Student: What is the target, and where does the antibody sit?

Tutor: It is part of vesicle-fusing ATPase, which disassembles SNARE complexes. The site combines strands, loops and a helical patch. All structures and effects here are computed, and none is confirmed by experiment.

Student: The target sequence is: MTDRFMQAARCPTDELSLTNCAVINDKEPQFEQHVTVRNVAHMYVFTLKKHPSVNAGTIAFSLPQRKWAGLSIGQEVKGRLHVY

The starting antibody Fv is: VH: EVQLQESGPSLVKPSQTLSLTCSVTGDLVDNILWSWIRKFPGNKLEYMGYILISGKAEYHPSLKSRISITRDTSKNQHYLQLSSVTTEDTATYYCANGGLDYWGEGTLVTVSA VL: DIVLTQSPATLSVTPGDSVSLSCRASQSIEGALHWYQQKSHESPRLLIKYADTLESGIPSRFSGSGSGTDFTLSINSVETEDFGMYFCQQDDSALQTFGGGTKLEIK

Computed backbone of the complex, before any changes:
């Protein structure tokens, strides 16, 4: 049981959007550093960052990131829990 | 290349359950989000709901009490069930991916006594 | 729910005319607005993603603009194959919604 699903959400601030990271709640368990978003025919990789402004169970993307990956709000992204 | 195909009965009687299958080729049914949309006579589109990569489904609130979206990963299919249908459920039903850039051909379902 | 209001409901034009179709959102959706064409007996075809990004294989006479709540699809020099329905759609919320459509028909 190493995978968790998080639903895509809007990035809460412009400052977080400028990081070009996918952002999760700071109280989430430790995930591997990268997550993959799959869209038909393509895979897109993002670096994770934690921040308290993102709701638990969600993963925040900026509009440019969602446009790039073809990602809709509410879509699930699979994160792999870090074993160590 | 992803291809989607709807199948199921074209005629359903009122109060029965409408059941449709979407067969997916070119991707796995548990790799991405899959959606059901319908188009009424008069050209109104309604986003009915979707199934997420976890297998969790989410539904339009107006349909929540009578809709079910499920999948079978071994057959690479996902399914729509709509219970207690009335003539107002007559529509063309489409399956699509989450980005709505790949659509099935659509299947007309008529609800009639 | 995010309501998308399309206007006009019907637009009658002669081939060669240039036209603009409007879509207005009930709240800001930034740029998460997409445009579809649907001809009789066909499935919807994606024309424009994210307000202004033309999909591969779509003629350059189609273009989109707008941000926030007001969006426009423009067709420069309408051709006979362009007649049909046009829908806007938003995915800025988990509950995605469509506009009511604009019928583009020959005058």
């Amino acid at each position: 049981m190493t995978d968790r699903f998080m639903q895509a959400a809007r990035c809460p601030t412009d400052e977080l959007s400028l990081t070009n990271c996918a952002v999760i709640n700071d109280k989430e368990p430790q995930f591997e550093q990268h997550v993959t978003v799959r869209n038909v025919a393509h895979m897109y990789v993002f670096t994770l960052k934690k921040h308290p402004s993102v709701n638990a169970g969600t993963i925040a993307f900026s509009l440019p990131q969602r446009k790039w990956a073809g990602l809709s709000i509410g879509q699930e992204v699979k994160g792999r829990l870090h074993v160590y | 290349e992803v291809q989607l195909q709807e199948s199921g009965p074209s005629l359903v009687k009122p109060s029965q359950t409408l059941s449709l299958t979407c067969s997916v080729t070119g991707d796995l049914v548990d790799n991405i989000l899959w959606s059901w949309i319908r188009k009424f006579p008069g050209n109104k589109l309604e986003y009915m709901g979707y199934i997420l990569i976890s297998g969790k489904a989410e539904y339009h609130p107006s349909l929540k009490s009578r809709i079910s979206i499920t999948r079978d990963t071994s057959k690479n299919q996902h399914y729509l069930q709509l219970s207690s249908v009335t003539t107002e459920d007559t529509a063309t039903y489409y399956c699509a991916n989450g980005g709505l850039d790949y659509w099935g051909e659509g299947t007309l379902v008529t609800v009639s006594a | 729910d995010i309501v998308l209001t399309q206007s006009p409901a019907t637009l009658s034009v002669t081939p060669g005319d240039s036209v603009s179709l409007s879509c207005r959102a009930s709240q800001s959706i930034e740029g998460a607005l997409h445009w579809y064409q649907q001809k009789s007996h066909e499935s919807p075809r994606l024309l424009i993603k994210y307000a202004d990004t033309l999909e591969s294989g779509i003629p350059s006479r189609f273009s989109g603009s707008g941000s926030g709540t007001d969006f426009t699809l423009s067709i420069n020099s309408v051709e006979t194959e362009d007649f049909g329905m046009y829908f806007c759609q938003q995915d800025d919320s988990a509950l995605q919604t469509f506009g009511g459509g604009t019928k583009l028909e020959i005058k």

How are residues named?

Tutor: H: and L: mark the heavy and light chains, and target residues have no prefix. Numbering runs sequentially along each chain, not by an antibody scheme.

Student: L:Y50 packs against L63 and K67 and hydrogen-bonds to the R66 and L71 backbone. L:D92 forms salt bridges with R10 and R66. What is the net effect of L:Y50T+L:D92Y?

Tutor: A predicted loss in binding. Threonine touches only K67. The new tyrosine packs and hydrogen-bonds with R10 but cannot form salt bridges. Either mutation could be responsible.

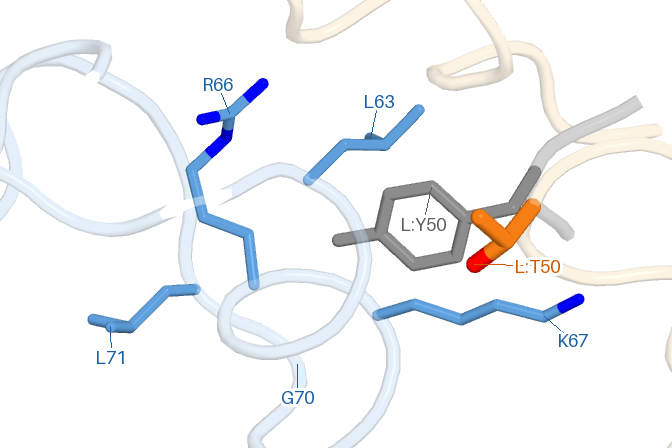
L:Y50T beside L63, R66, K67 and L71, with the old side chain gray, the new one orange and target residues blue. In every panel, a dashed line is a polar contact in that particular model; the text follows the consensus of the predictions, so the two can differ.

Student: H:I32, in CDR-H1, packs against R38 and V40. I claim H:I32R binds better. Do you agree?

Tutor: No, it is predicted to bind worse. Arginine only grazes V40, and neighbouring contacts with R38 and V40 disappear. A positive charge probably sits poorly beside R38.

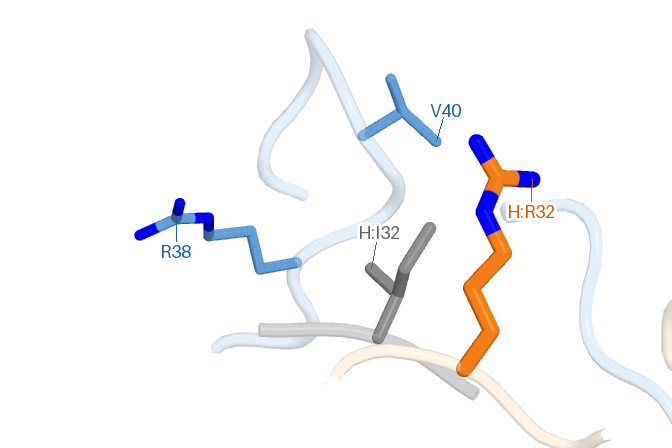
H:I32R with R38 and V40.

Student: H:E58 hydrogen-bonds to Q7. True or false: changing it along with that same isoleucine, as H:I32K+H:E58D, boosts affinity?

Tutor: False; predicted affinity falls sharply, and no reliable pose emerges. Lysine may share arginine's problem, but the shortened acid could also contribute.

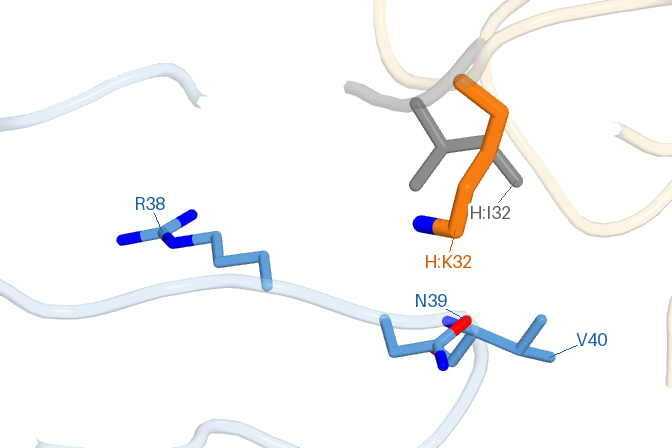
H:I32K with R38, N39 and V40.

Student: H:I53, in CDR-H2, packs against F5 and E76 and makes a backbone hydrogen bond to E76. Does H:I53W retain, exceed or fall short of the starting design's binding?

Tutor: It falls short in the prediction. Tryptophan keeps F5 but loses E76, and some CDR-H1 contacts with R38 go too. Its bulk may displace the loop.

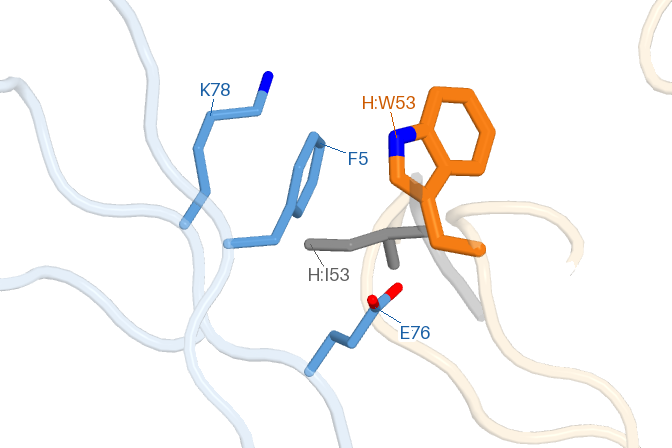
H:I53W with F5, E76 and K78.

Student: H:N97 packs against V40, and L:Y50 lies on the helical patch. If I introduce H:N97L+L:Y50K, does binding go down?

Tutor: Yes, predicted binding drops. Leucine makes no lasting contact. Lysine keeps the L71 bond but loses L63 and brings positive charge near R66 and K67. Their effects cannot be separated.

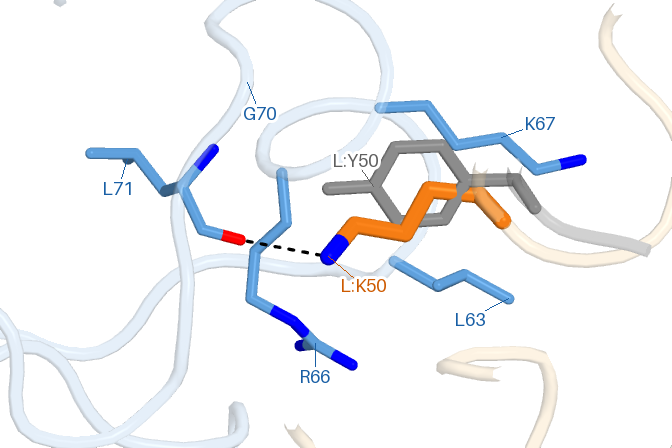
L:Y50K with L63, R66, K67 and L71.

Student: H:L33 rests on Q75, and H:I53 on F5 and E76. What is the net effect of H:L33D+H:I53M?

Tutor: A predicted gain, so this candidate becomes the working design. Aspartate hydrogen-bonds to the E76 backbone despite the nearby like charge. Flexible methionine keeps isoleucine's contacts and also reaches V77. Either could improve the fit along this strand.

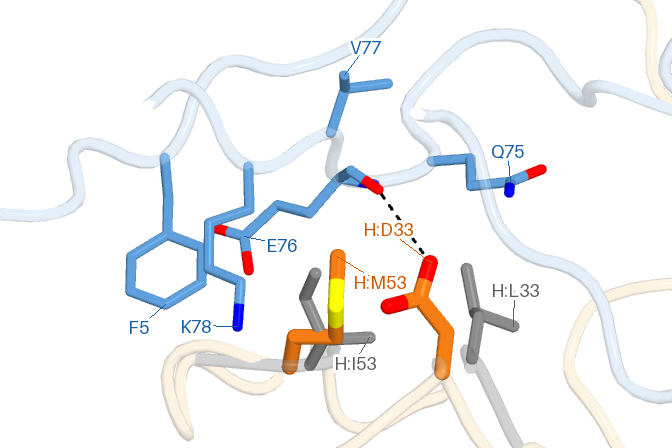
H:L33D+H:I53M with F5, Q75, E76 and V77.

Student: H:S54 touches F5 and hydrogen-bonds to E76 through both backbone and side chain, while L:S93 merely brushes I73. Would you agree that H:S54Y+L:S93V binds better?

Tutor: No, it is predicted to bind far worse, with no dependable pose. Tyrosine may not fit the serine's space, though valine cannot be cleared.

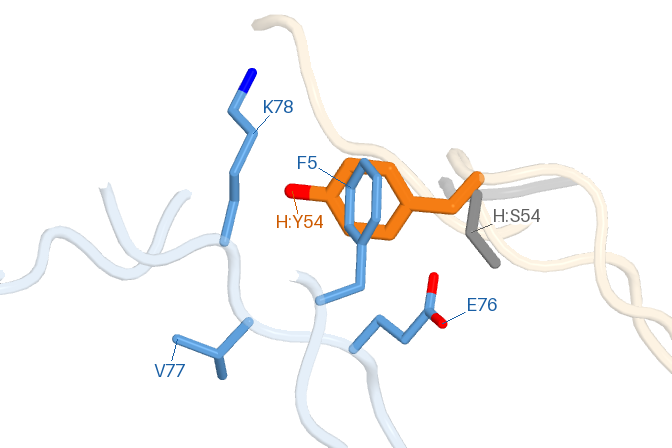
H:S54Y laid onto the earlier design's pose, with F5, E76, V77 and K78.

Student: L:D52 forms a salt bridge with K67. True or false: L:D52E raises affinity?

Tutor: False; predicted affinity stays level. Glutamate makes the same bridge, so either length seems acceptable. The working design keeps aspartate.

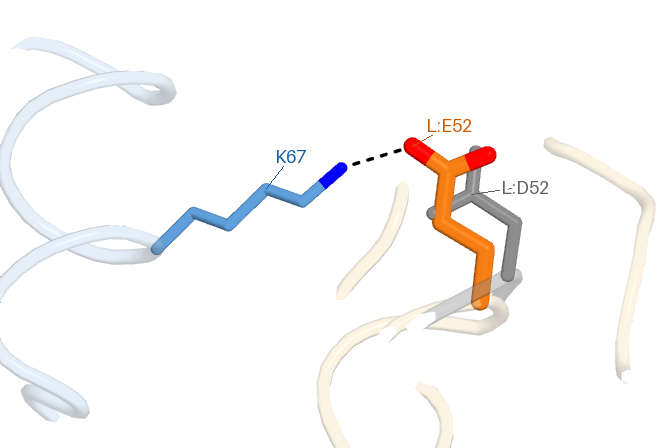
L:D52E with K67.

Student: H:N31 packs against R38. Does H:N31V retain, exceed or fall short of the working design's binding?

Tutor: It retains the predicted binding and is not adopted. Valine hardly reaches R38, while H:I32 picks up that contact, perhaps compensating.

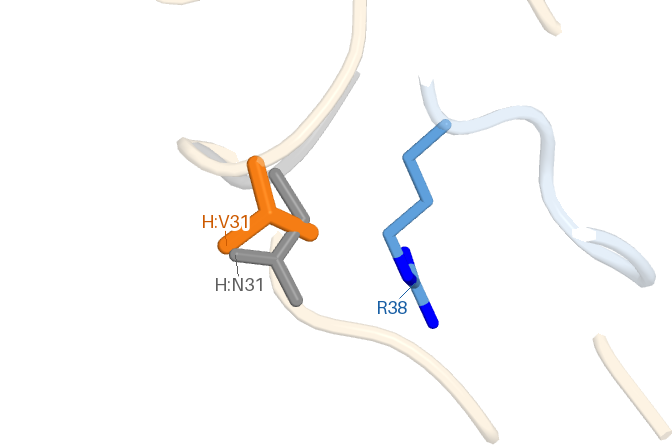
H:N31V with R38.

Student: If I instead make that asparagine beside R38 acidic, with H:N31D, does binding go down?

Tutor: No, it holds steady in the prediction, and asparagine stays. Aspartate only skims R38 and forms no salt bridge, so this position seems to contribute little.

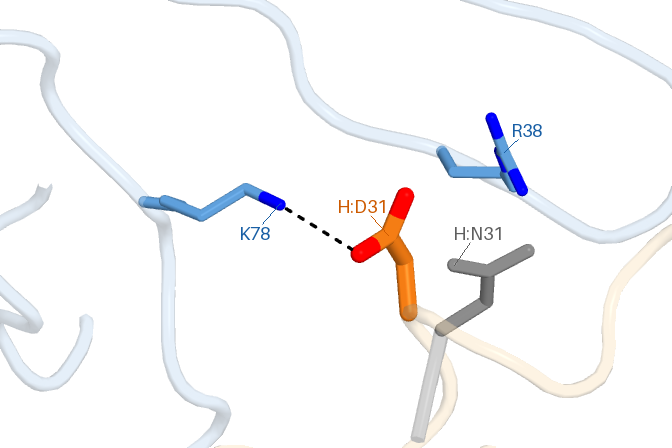
H:N31D with R38 and K78.

Student: H:D27 forms a salt bridge with R38, and H:D30 has no regular partner. What is the net effect of H:D27Y+H:D30E?

Tutor: A predicted gain, and both mutations join the working design. Tyrosine gives up the bridge, packs against V40 and hydrogen-bonds to the N39 backbone. Covering V40 may outweigh an exposed charge pair. H:E30 still has no partner, but neither mutation is tested alone.

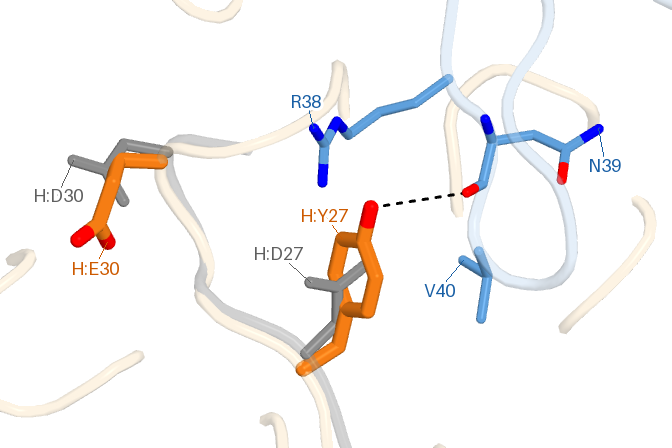
H:D27Y+H:D30E with R38, N39 and V40.

Student: H:G98, in CDR-H3, scarcely contacts S72. I claim H:G98Y binds better. Do you agree?

Tutor: Yes, predicted binding improves, and the mutation is carried forward. Tyrosine packs against S72, G74 and Q75 and hydrogen-bonds to the I73 backbone. It apparently fills space that glycine leaves empty.

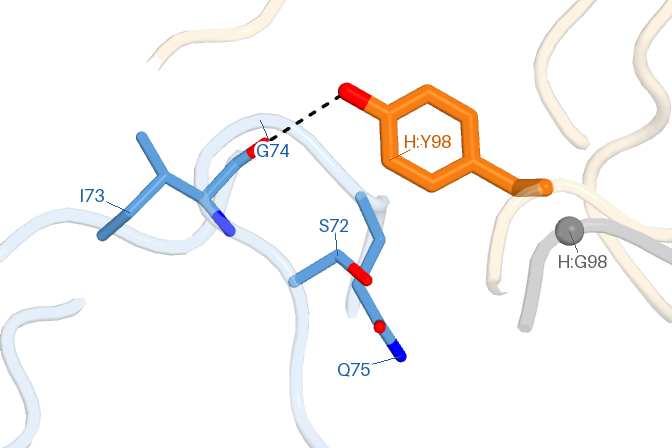
H:G98Y with S72, I73, G74 and Q75.

Student: H:N97 now only grazes V40. True or false: H:N97H boosts affinity?

Tutor: False; computed affinity is about the same, so asparagine stays. Histidine packs against V40, but that may add little where other residues already cover it.

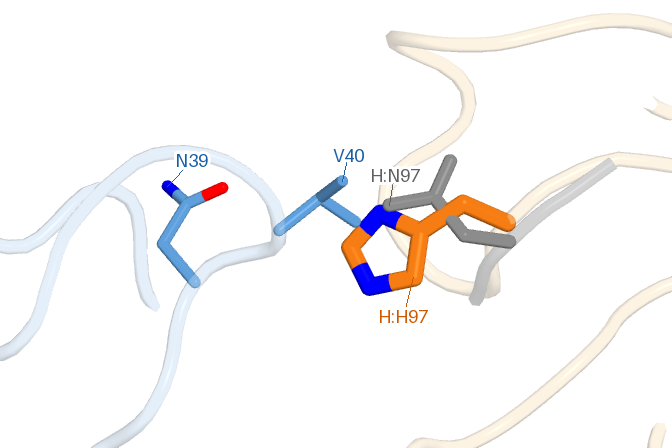
H:N97H with N39 and V40.

Student: H:L28 has no lasting target contact. How does H:L28S compare with the working design?

Tutor: It retains the predicted binding and is left out. Serine makes no steady contact either, which probably explains the indifference.

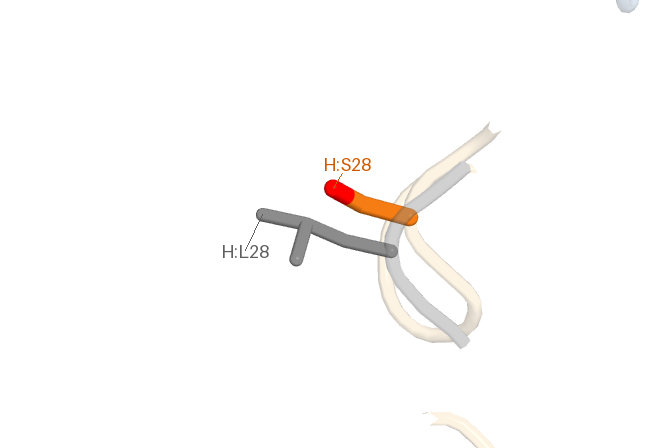
H:L28S, with no target residue close enough to draw.

Student: H:M53 and H:S54 both touch F5 and hydrogen-bond to E76. If I introduce H:M53I+H:S54G, does binding go down?

Tutor: Yes, it is predicted to drop. Isoleucine keeps methionine's current contacts, whereas glycine loses F5 and the side-chain bond to E76. That points toward the missing serine, without isolating it.

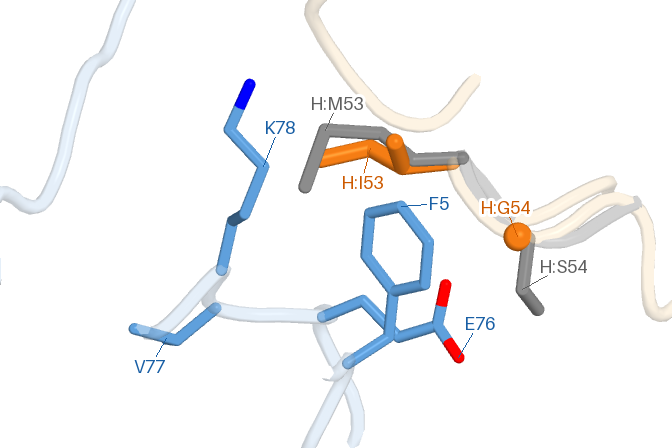
H:M53I+H:S54G with F5, E76, V77 and K78.

Student: L:Y50 now packs against L63, R66, K67 and G70 and hydrogen-bonds to the L71 backbone. What is the net effect of L:Y50T alone?

Tutor: Essentially none is predicted, and tyrosine stays. Threonine touches only K67, so the contacts do not explain this tolerance. It casts suspicion on L:D92Y in the first candidate, although the surrounding design has since changed.

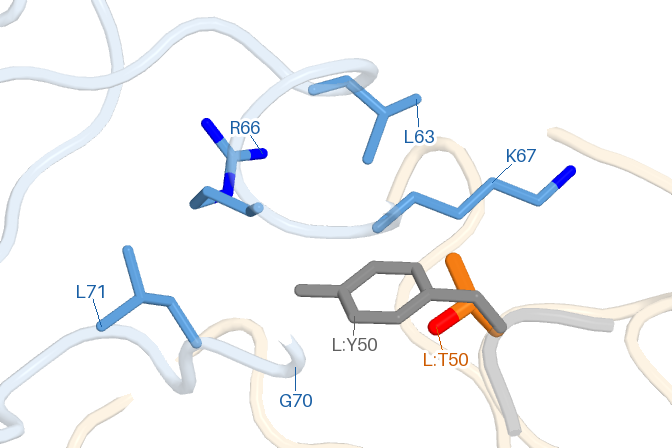
L:Y50T with L63, R66, K67, G70 and L71.

Student: H:D33 hydrogen-bonds to the E76 backbone, close to that residue's negative charge. Would you agree that H:D33H binds better?

Tutor: No, it is predicted to bind far worse. Histidine keeps the bond and packs against Q75 and E76, but H:L52 loses Q7 and H:Y98 loses G74. The ring may crowd its neighbours, though these modest shifts hardly explain so large a drop.

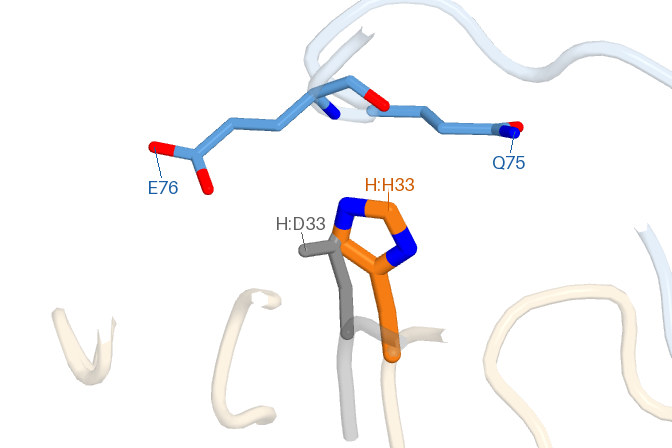
H:D33H with Q75 and E76.

Student: Which design is best overall?

Tutor: The one carrying H:D27Y+H:D30E+H:L33D+H:I53M+H:G98Y. It has a confidently modelled interface and far better predicted binding than the start.

Its sequence is: VH: EVQLQESGPSLVKPSQTLSLTCSVTGYLVENIDWSWIRKFPGNKLEYMGYILMSGKAEYHPSLKSRISITRDTSKNQHYLQLSSVTTEDTATYYCANYGLDYWGEGTLVTVSA VL: DIVLTQSPATLSVTPGDSVSLSCRASQSIEGALHWYQQKSHESPRLLIKYADTLESGIPSRFSGSGSGTDFTLSINSVETEDFGMYFCQQDDSALQTFGGGTKLEIK

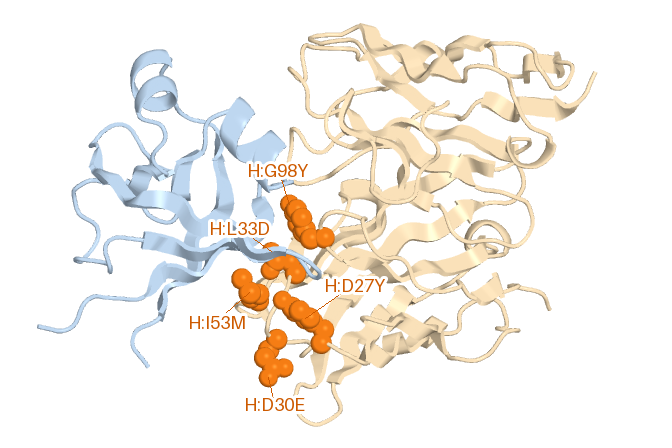
The final complex, with the target pale blue, the binder pale orange and side chains that differ from the start as orange spheres.

Student: So what does this target want from a binder?

Tutor: The predictions favor a close fit along S72 to E76, with backbone hydrogen bonds. That means tyrosine at H:98, the clearest single gain, and aspartate rather than histidine at H:33. Against F5 and E76, they favor methionine at H:53 and serine at H:54, though that evidence comes from paired mutations.

Around V40, they favor uncharged packing from H:Y27 and H:I32. The light chain meets the basic R10, R66 and K67 with acids at L:92, L:30 and L:52 respectively, and the acid at L:92 looks worth keeping.

They disfavor positive charge at H:32, tryptophan at H:53 and probably bulk at H:54. The single substitutions tried at H:28, H:31, H:97, L:50 and L:52 make little predicted difference, even when contacts appear or vanish.